# Side-chain recognition between a minibinder and a putative bacterial zinc protease

The target is a bacterial protein annotated as a putative ATP-dependent zinc protease domain-containing protein.

Target sequence: MAKERVKLLIGRKEKVDFPKLRLYGINAKIDTGAYTSAIHCDSIRAVRKGGERFVRFRLLDPSHPAYDGREMRKPLLGRRKVKSSFGQTEYRYIIKTFVEIFGKTHEIELSLCDRSGMEHPILLGRKFIQDKFVVDVSRFDLSRKKRAIEIRGNGALPRRGSADK

Starting minibinder sequence: NPRHGPDPTPGERRAIEREIAQILARLEPLFDEIHRLYMRMDRVRAEGGPSDPDVIRQVAGIEAQLDAVRARINPLVDRLAELRALLQ

This is the structural model for those sequences.
């Protein structure tokens, strides 16, 4: 049985929501060069409470319009080896949360990155993108159009983006 | 995001920040409802088969509720983006 998958077209950057992080309508870069999604945070540290591990952090930094200075505490999912923007391997704390795009909520794993100079503070990586989206680097903010553009597998119709939306 | 017009005064900035806080407070329960509806939909799908007429009907009802909640969310998110642009 062929697995015909309907994927949605996304651009090189999209507007998304992270409701459990209180980030709404936030710009995210679609980064096919990264496996794990990432968000810039400051003051990242692991802590223990009652034998369980948590991570404390502040989302983003004061230069970002969505920064509010609030310290978050989320369950620590783990640590993963990731490449930095300069190609160096480092370990980052990972949280699990939810992201909403095109009106649908998805679970997502986010690595927490305490780095100045990060050009795009929110990145959506291949683990999130695969099996859901096709990336068109010439477009952006398709998530704000009235209709999502569907991409079908083998035998699927060509792109439907010629419809006005 | 490009700036629109002159920088807000300190009083205008405080008013914008208050409205942002109010919008965030209104959005929180709406997204909690979105999450709860997705959890219910997943549960319905797990309890029956994808071709089960009862599953199909329940999922369609949940999808209609999701659409109604999104209709309340969307203008708030748009307003939030406008307010944040005024502060940039």
């Amino acid at each position: 049985m062929a697995k015909e998958r309907v994927k949605l077209l996304i651009g090189r950057k999209e507007k998304v929501d992270f409701p459990k992080l209180r980030l709404y309508g936030i710009n995210a870069k679609i980064d096919t060069g990264a496996y794990t999604s990432a968000i810039h945070c400051d003051s990242i540290r692991a802590v223990r409470k009652g034998g369980e591990r948590f991570v404390r952090f502040r989302l983003l930094d004061p230069s970002h319009p969505a920064y509010d200075g609030r310290e978050m505490r989320k369950p620590l999912l783990g640590r993963r080896k990731v490449k930095s923007s300069f190609g160096q391997t480092e370990y980052r704390y990972i949280i699990k949360t939810f992201v909403e795009i095109f009106g649908k909520t998805h679970e997502i794993e986010l690595s927490l990155c305490d780095r100045s100079g990060m050009e795009h503070p929110i990145l959506l990586g291949r683990k999130f993108i695969q099996d859901k989206f096709v990336v068109d680097v010439s477009r952006f903010d398709l998530s704000r159009k009235k209709r999502a553009i569907e991409i079908r597998g083998n035998g699927a119709l060509p792109r439907r983006g010629s419809a006005d939306k | 995001n490009p700036r629109h017009g002159p920088d807000p005064t300190p009083g205008e900035r405080r008013a914008i920040e208050r409205e942002i806080a109010q919008i965030l407070a209104r959005l929180e329960p709406l997204f909690d409802e979105i999450h709860r509806l997705y959890m219910r939909m997943d549960r319905v799908r797990a309890e029956g088969g994808p071709s089960d007429p009862d599953v199909i009907r329940q999922v369609a009802g949940i999808e209609a509720q999701l659409d109604a909640v999104r209709a309340r969310i969307n203008p708030l998110v748009d307003r939030l983006a406008e307010l944040r642009a005024l502060l940039q």

Every structure described here, and every judgment that a mutation strengthens, weakens or maintains binding, comes from computation rather than measurement.

## 1. H35→F and Q58→R

The starting design serves as the first template. Its H35, in helix 1, rests against target K20 and F98, while Q58, in helix 2, makes no lasting contact with the target.

With both mutations, predicted binding is stronger, and the candidate becomes the template. F35 keeps the histidine's partners and also reaches target P19; R58 stays clear of the target. A nonpolar ring plausibly suits a patch formed by proline, phenylalanine and the hydrocarbon stem of lysine, although the two mutations' contributions cannot be separated.

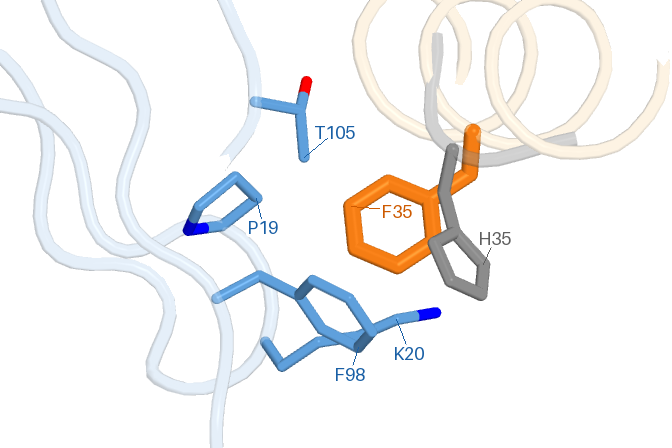
H35→F is shown with target P19, K20, F98 and T105, with the old side chain gray, the new one orange and target residues blue, as in all close-ups. Each close-up shows one of several predicted models, with close polar atoms joined by dashes; a bond that most other predictions lack is treated as absent in the text.

## 2. E63→A

Binder E63, in helix 2, has no persistent partner on the target. This candidate trims it to alanine.

The candidate is predicted to bind more weakly, so E63 stays. A63 makes no lasting contact either. Target K104 lies nearby, however, and the glutamate may provide an electrostatic attraction that a methyl group cannot.

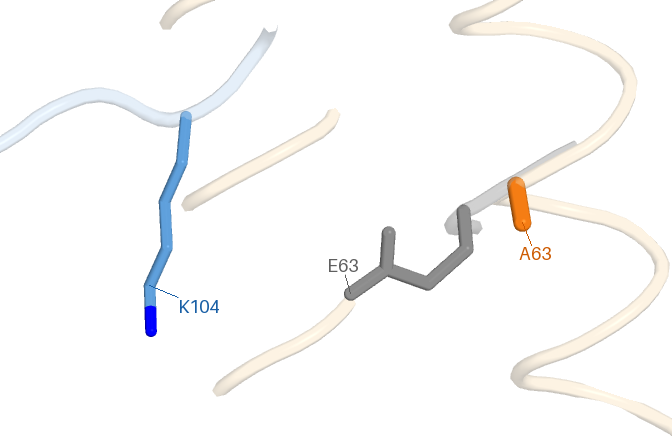
E63→A is shown with target K104.

## 3. F31→I and F35→W

Both rings belong to the binder's helix 1. F31 lies against target D17, P19, Y24 and E100, and F35 against P19, K20 and F98.

Predicted binding is much weaker, and the template is retained. The candidate cannot be placed reliably on the target. Tryptophan may be too bulky for its patch, or branched isoleucine may fit poorly where a flat ring lay; either could be responsible.

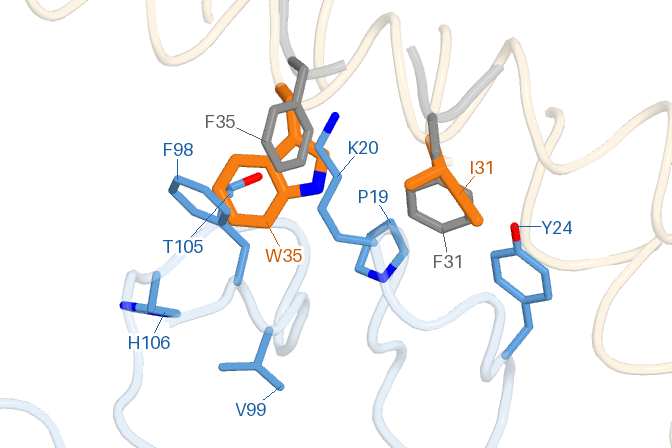
F31→I and F35→W are overlaid on the template's pose, with target P19, K20, Y24, F98 and T105 among the residues drawn.

## 4. M39→R

Binder M39 sits in helix 1 without steadily touching the target. Arginine puts a positive charge in place of its nonpolar side chain.

This candidate is predicted to bind more tightly and takes over as the template. R39 also lacks a steady partner, so direct contacts do not explain the gain. Better solvation or longer-range electrostatics are possibilities.

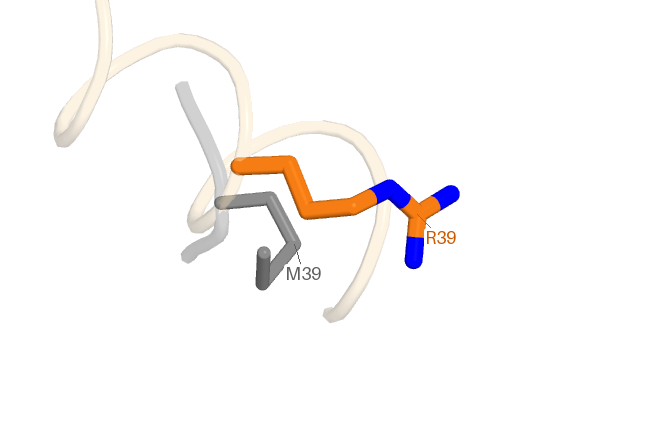
M39→R is shown, with no target residue close enough to draw.

## 5. I34→L

Binder I34, in helix 1, only grazes target T105. Leucine has the same size but branches one carbon farther from the backbone.

Predicted binding becomes much weaker, and the mutation is not adopted. L34 brushes target E100 as well as T105, a difference too small to account for the loss. One possibility is that its shape fits poorly beside binder F31, a helical turn away.

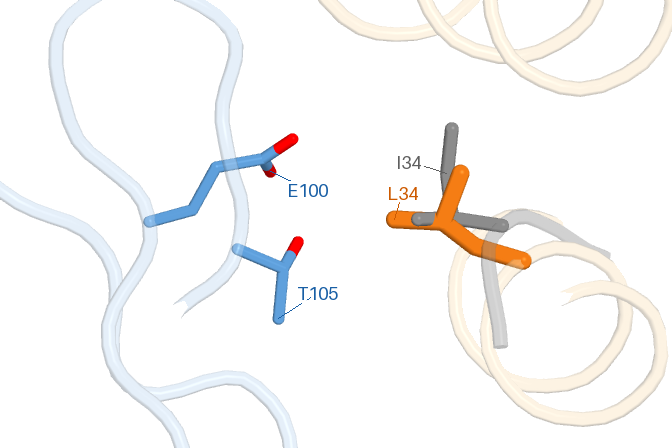
I34→L is shown with target E100 and T105.

## 6. R70→H and V77→Y

In the binder's helix 2, R70 forms a salt bridge with target E100, lies against G103, and hydrogen-bonds to the G103 backbone and to T105. Farther along, V77 touches target Y24.

The pair is predicted to bind far more weakly and is set aside. No dependable binding arrangement emerges. Histidine is shorter than arginine and mostly uncharged, so it probably cannot maintain the polar network, while tyrosine may crowd Y24.

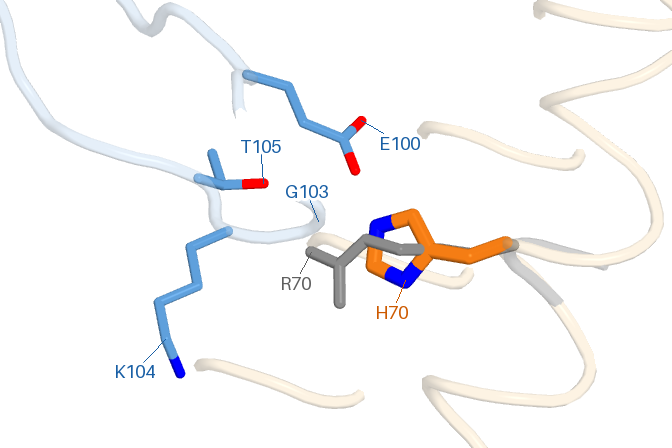
R70→H is overlaid on the template's pose beside target E100, G103, K104 and T105.

## 7. R39→M and R84→E

This candidate restores methionine at binder position 39, where arginine has no steady contact. It also reverses the charge of R84, which extends from helix 2 onto target P65 and A66.

Predicted binding is far weaker, with no well-defined complex, and the template stands. Methionine at 39 was compatible with a defined interface in candidate 1, which points to E84 as the larger problem. Glutamate may be too short to cover this target loop, and it cannot donate hydrogen bonds to backbone carbonyls.

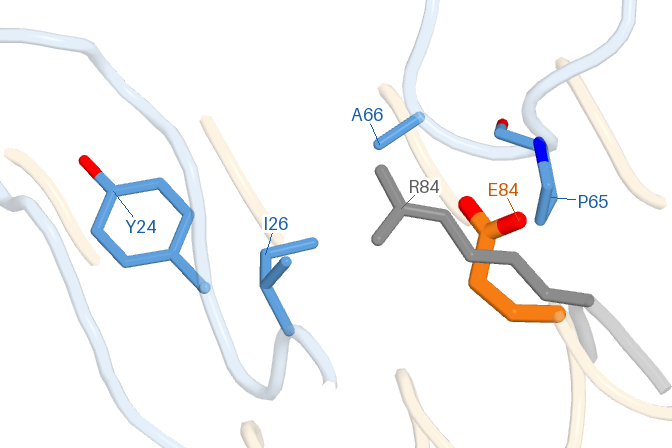
R84→E is overlaid on the template's pose near target Y24, I26, P65 and A66.

## 8. F35→Y and L80→N

In the current template, F35 contacts target P19, K20, F98 and T105, while L80, in helix 2, leans on target Y24. Both mutations introduce polar groups.

The candidate is predicted to bind much more weakly and is dropped. Its position on the target is uncertain. Burying a hydroxyl or an amide without a hydrogen-bond partner is costly, and that penalty could arise at either site.

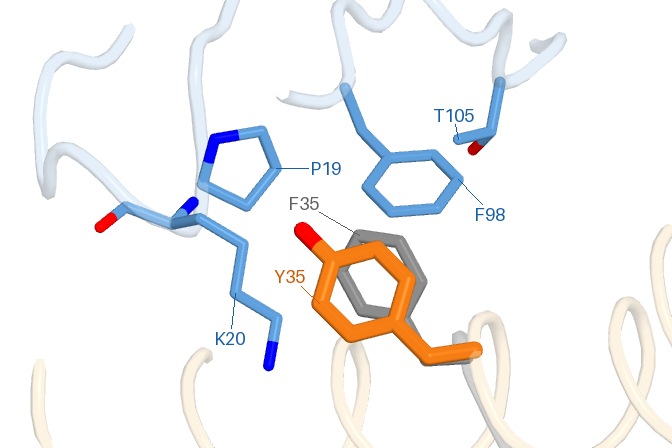
F35→Y is shown with target P19, K20, F98 and T105.

## 9. L24→I and D78→E

Binder L24, in helix 1, touches the target's Y24. Binder D78, in helix 2, forms a salt bridge with target R144. Both substitutions preserve the chemical class.

Predicted binding is weaker, so neither is kept. I24 still meets Y24, and binder E28 gains a packing contact with target R22, but E78 has no steady partner. The extra methylene may misplace the carboxylate for pairing with R144, although isoleucine could also contribute to the loss.

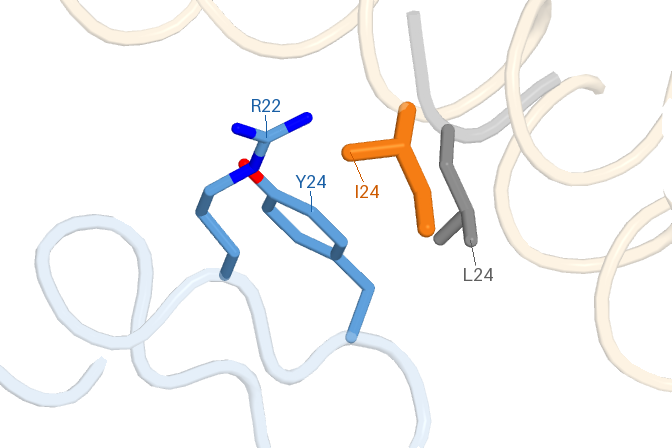
L24→I is shown with target R22 and Y24.

## 10. F31→K

Lysine replaces the binder ring that lies across target D17, P19, Y24 and E100.

Predicted binding is much weaker, and the template keeps F31. No reliable complex is obtained. Although two of the neighbors are acidic, the likely requirement here is a suitably shaped nonpolar group against P19 and Y24, where a charge would be hard to bury.

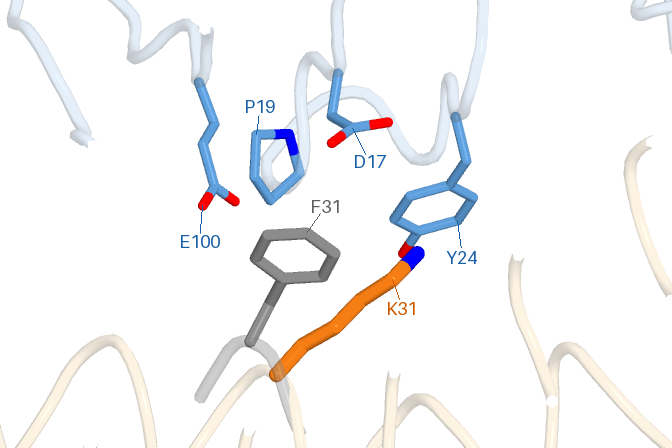
F31→K is overlaid on the template's pose among target D17, P19, Y24 and E100.

## 11. R70→D and L80→F

Aspartate replaces the binder arginine that engages target E100, G103 and T105. Phenylalanine replaces the leucine beside target Y24.

This combination is predicted to bind far more weakly and is discarded. The model finds no convincing placement. D70 would face E100 with a like charge and lose arginine's hydrogen-bond donors, which could suffice to explain the result. Whether F80 is tolerated remains unknown.

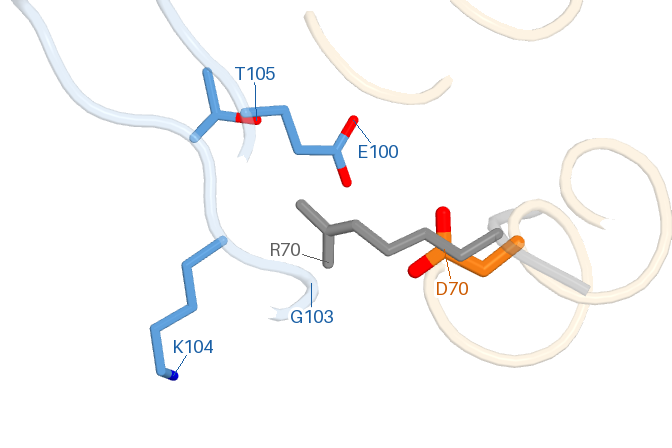
R70→D is overlaid on the template's pose beside target E100, G103, K104 and T105.

## 12. R70→P and D78→S

Both mutations remove charged residues from the binder's helix 2: R70, paired with target E100, and D78, paired with target R144.

Predicted binding is much weaker, and the template is unchanged. The binding geometry is unresolved. Neither replacement can form a salt bridge, and proline may also distort the helix. Every replacement of R70 so far has come with a second mutation, so its importance remains an inference.

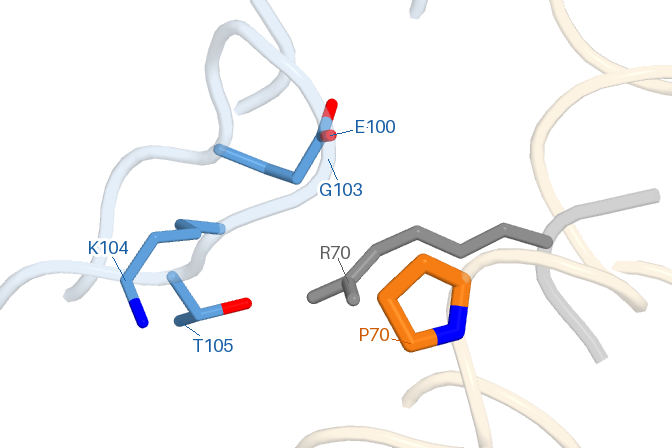
R70→P is shown with target E100, G103, K104 and T105.

## 13. F31→V and I34→L

This candidate shrinks binder F31, which touches target D17, P19, Y24 and E100. It also revisits leucine at position 34, where isoleucine skims target T105.

Together the mutations give stronger predicted binding, and both enter the template. V31 retains P19 and Y24, while L34 now settles against E100. Binder Y38 gains contact with target F98 and loses a hydrogen bond to the T105 backbone.

The same leucine was strongly unfavorable in candidate 5, so its effect depends on position 31. The smaller valine probably makes room for it while still covering the nonpolar surface. Valine alone is untested.

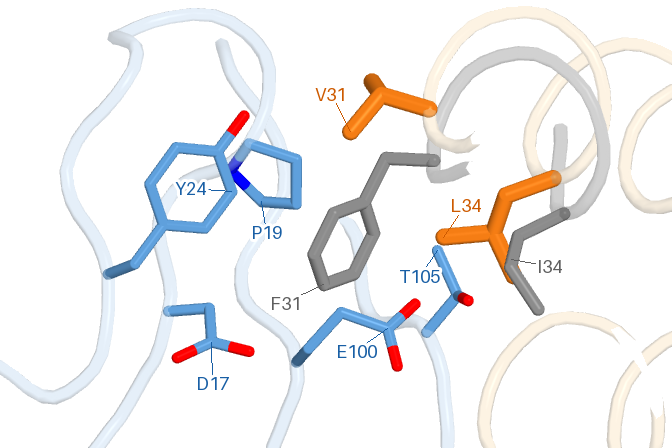
F31→V and I34→L are shown with target D17, P19, Y24, E100 and T105.

## 14. A68→R and N74→Q

Binder A68 and N74 both lie in helix 2, and neither has a lasting target contact. Each receives a longer side chain.

Predicted binding is essentially unchanged, and the template stays as it is. Neither R68 nor Q74 finds a steady partner, consistent with side chains that remain largely in solvent.

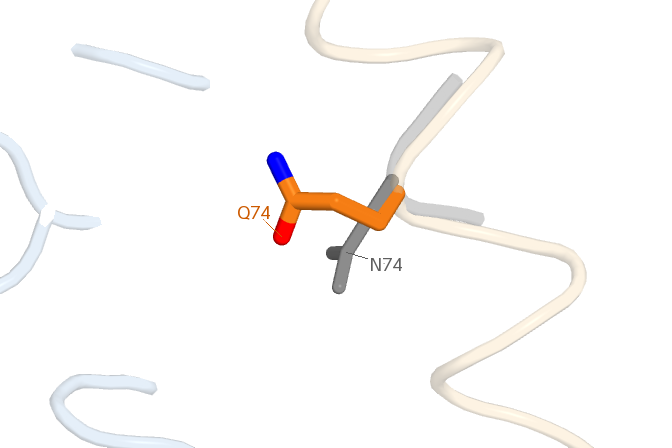
N74→Q is shown, with no target residue near enough to draw.

## 15. D42→Q and N74→Q

N74→Q now accompanies the removal of a negative charge at D42, in the binder's helix 1. Neither original residue steadily touches the target.

The candidate is predicted to bind more tightly and becomes the template. Neither glutamine forms a persistent contact, leaving the gain without a direct explanation. The neutral result of candidate 14 hints that Q42 matters more, perhaps through charge or helix stability, but it is not tested alone.

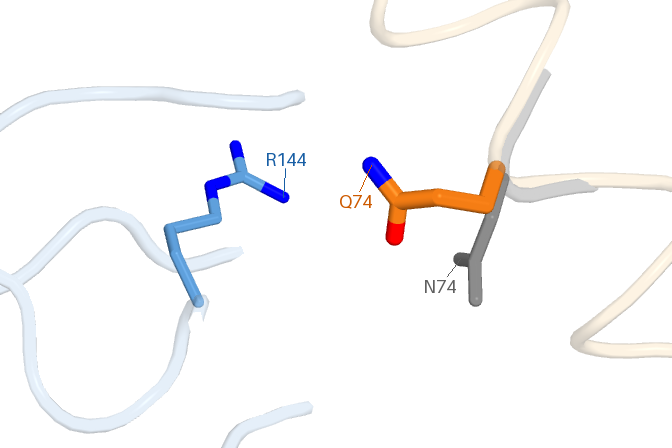
N74→Q is shown with target R144.

## 16. F35→Q

Glutamine replaces the binder phenylalanine that covers target P19, K20, F98 and T105.

With this single mutation, predicted binding is far weaker, so F35 is retained. The candidate has no trustworthy placement. A flexible polar amide probably cannot reproduce the broad, flat contact that a ring makes with this patch.

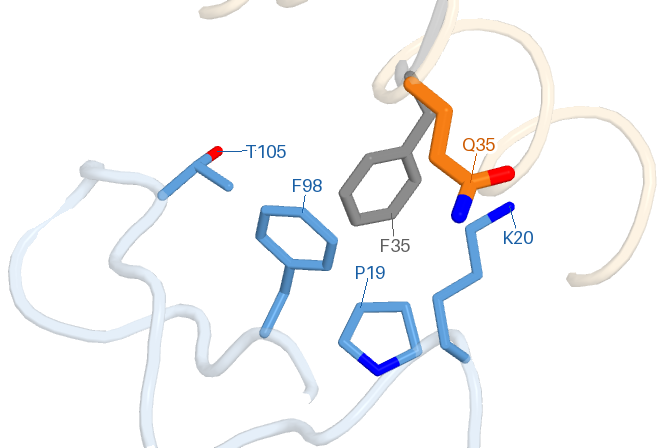
F35→Q is overlaid on the template's pose with target P19, K20, F98 and T105.

## 17. L24→E and F35→M

Glutamate replaces binder L24, which rests on target Y24. Methionine replaces F35 against target P19, K20, F98 and T105.

The candidate is predicted to bind much more weakly and is not carried forward. No clear bound arrangement emerges. E24 puts a charge at a nonpolar contact, and M35 keeps hydrophobicity but gives up the ring; either or both may be at fault.

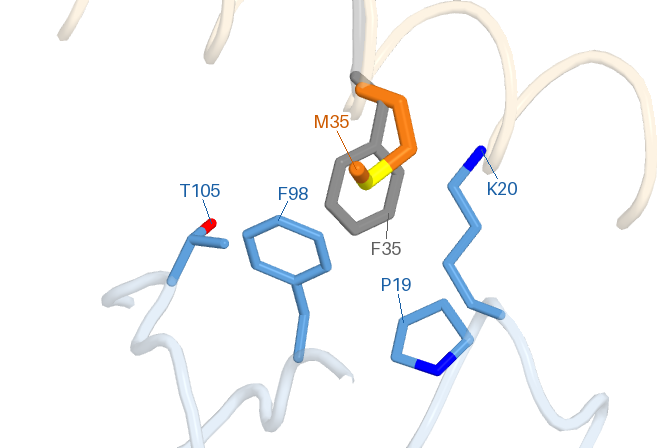
F35→M is overlaid on the template's pose with target P19, K20, F98 and T105.

## The final design

Candidate 15 is the best overall, with much stronger predicted binding than the starting design and a confidently modelled interface. It carries F31→V, I34→L, H35→F, M39→R, D42→Q, Q58→R and N74→Q.

Final sequence: NPRHGPDPTPGERRAIEREIAQILARLEPLVDELFRLYRRMQRVRAEGGPSDPDVIRRVAGIEAQLDAVRARIQPLVDRLAELRALLQ

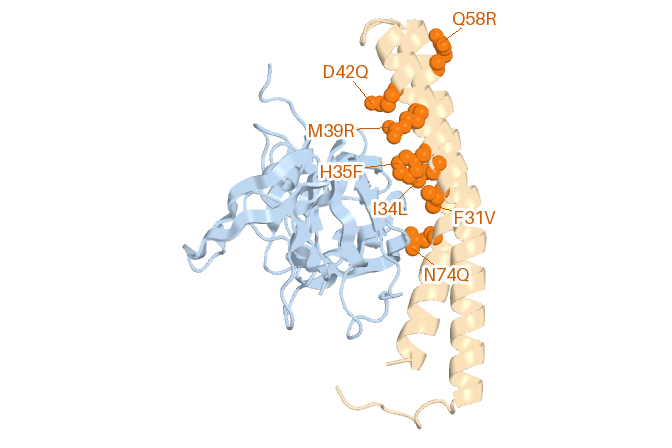
The final complex is shown with the target pale blue, the binder pale orange and the side chains that differ from the start as orange spheres.

## What the target wants from a binder

The predictions favor nonpolar coverage of two neighboring target patches. Target Y24 is surrounded by binder L24, L27, V31, V77 and L80. The patch formed by target P19, K20, F98 and T105 is best served by phenylalanine at binder position 35, with Y38 alongside. Between them, V31 and L34 are favored as a pair.

Polar contacts border this core. The predictions favor arginine at binder position 70, to pair with target E100 and hydrogen-bond to G103 and T105, and at 84, to meet the P65–A66 loop. Binder E28 pairs with target R22. Binder E63 pairs with K104 in the final model, which fits the earlier cost of removing it. Aspartate at 78 is also worth keeping, although its salt bridge to R144 is not among the final contacts. Away from the interface, R39 is favored, and the other glutamine and arginine substitutions are supported only in combination.

The predictions argue against a charge at binder position 31, leucine at 34 beside F31, replacement of F35 or R70, and an acid at 84. Polar groups or added bulk around target Y24 also look risky, though most of that evidence comes from paired mutations.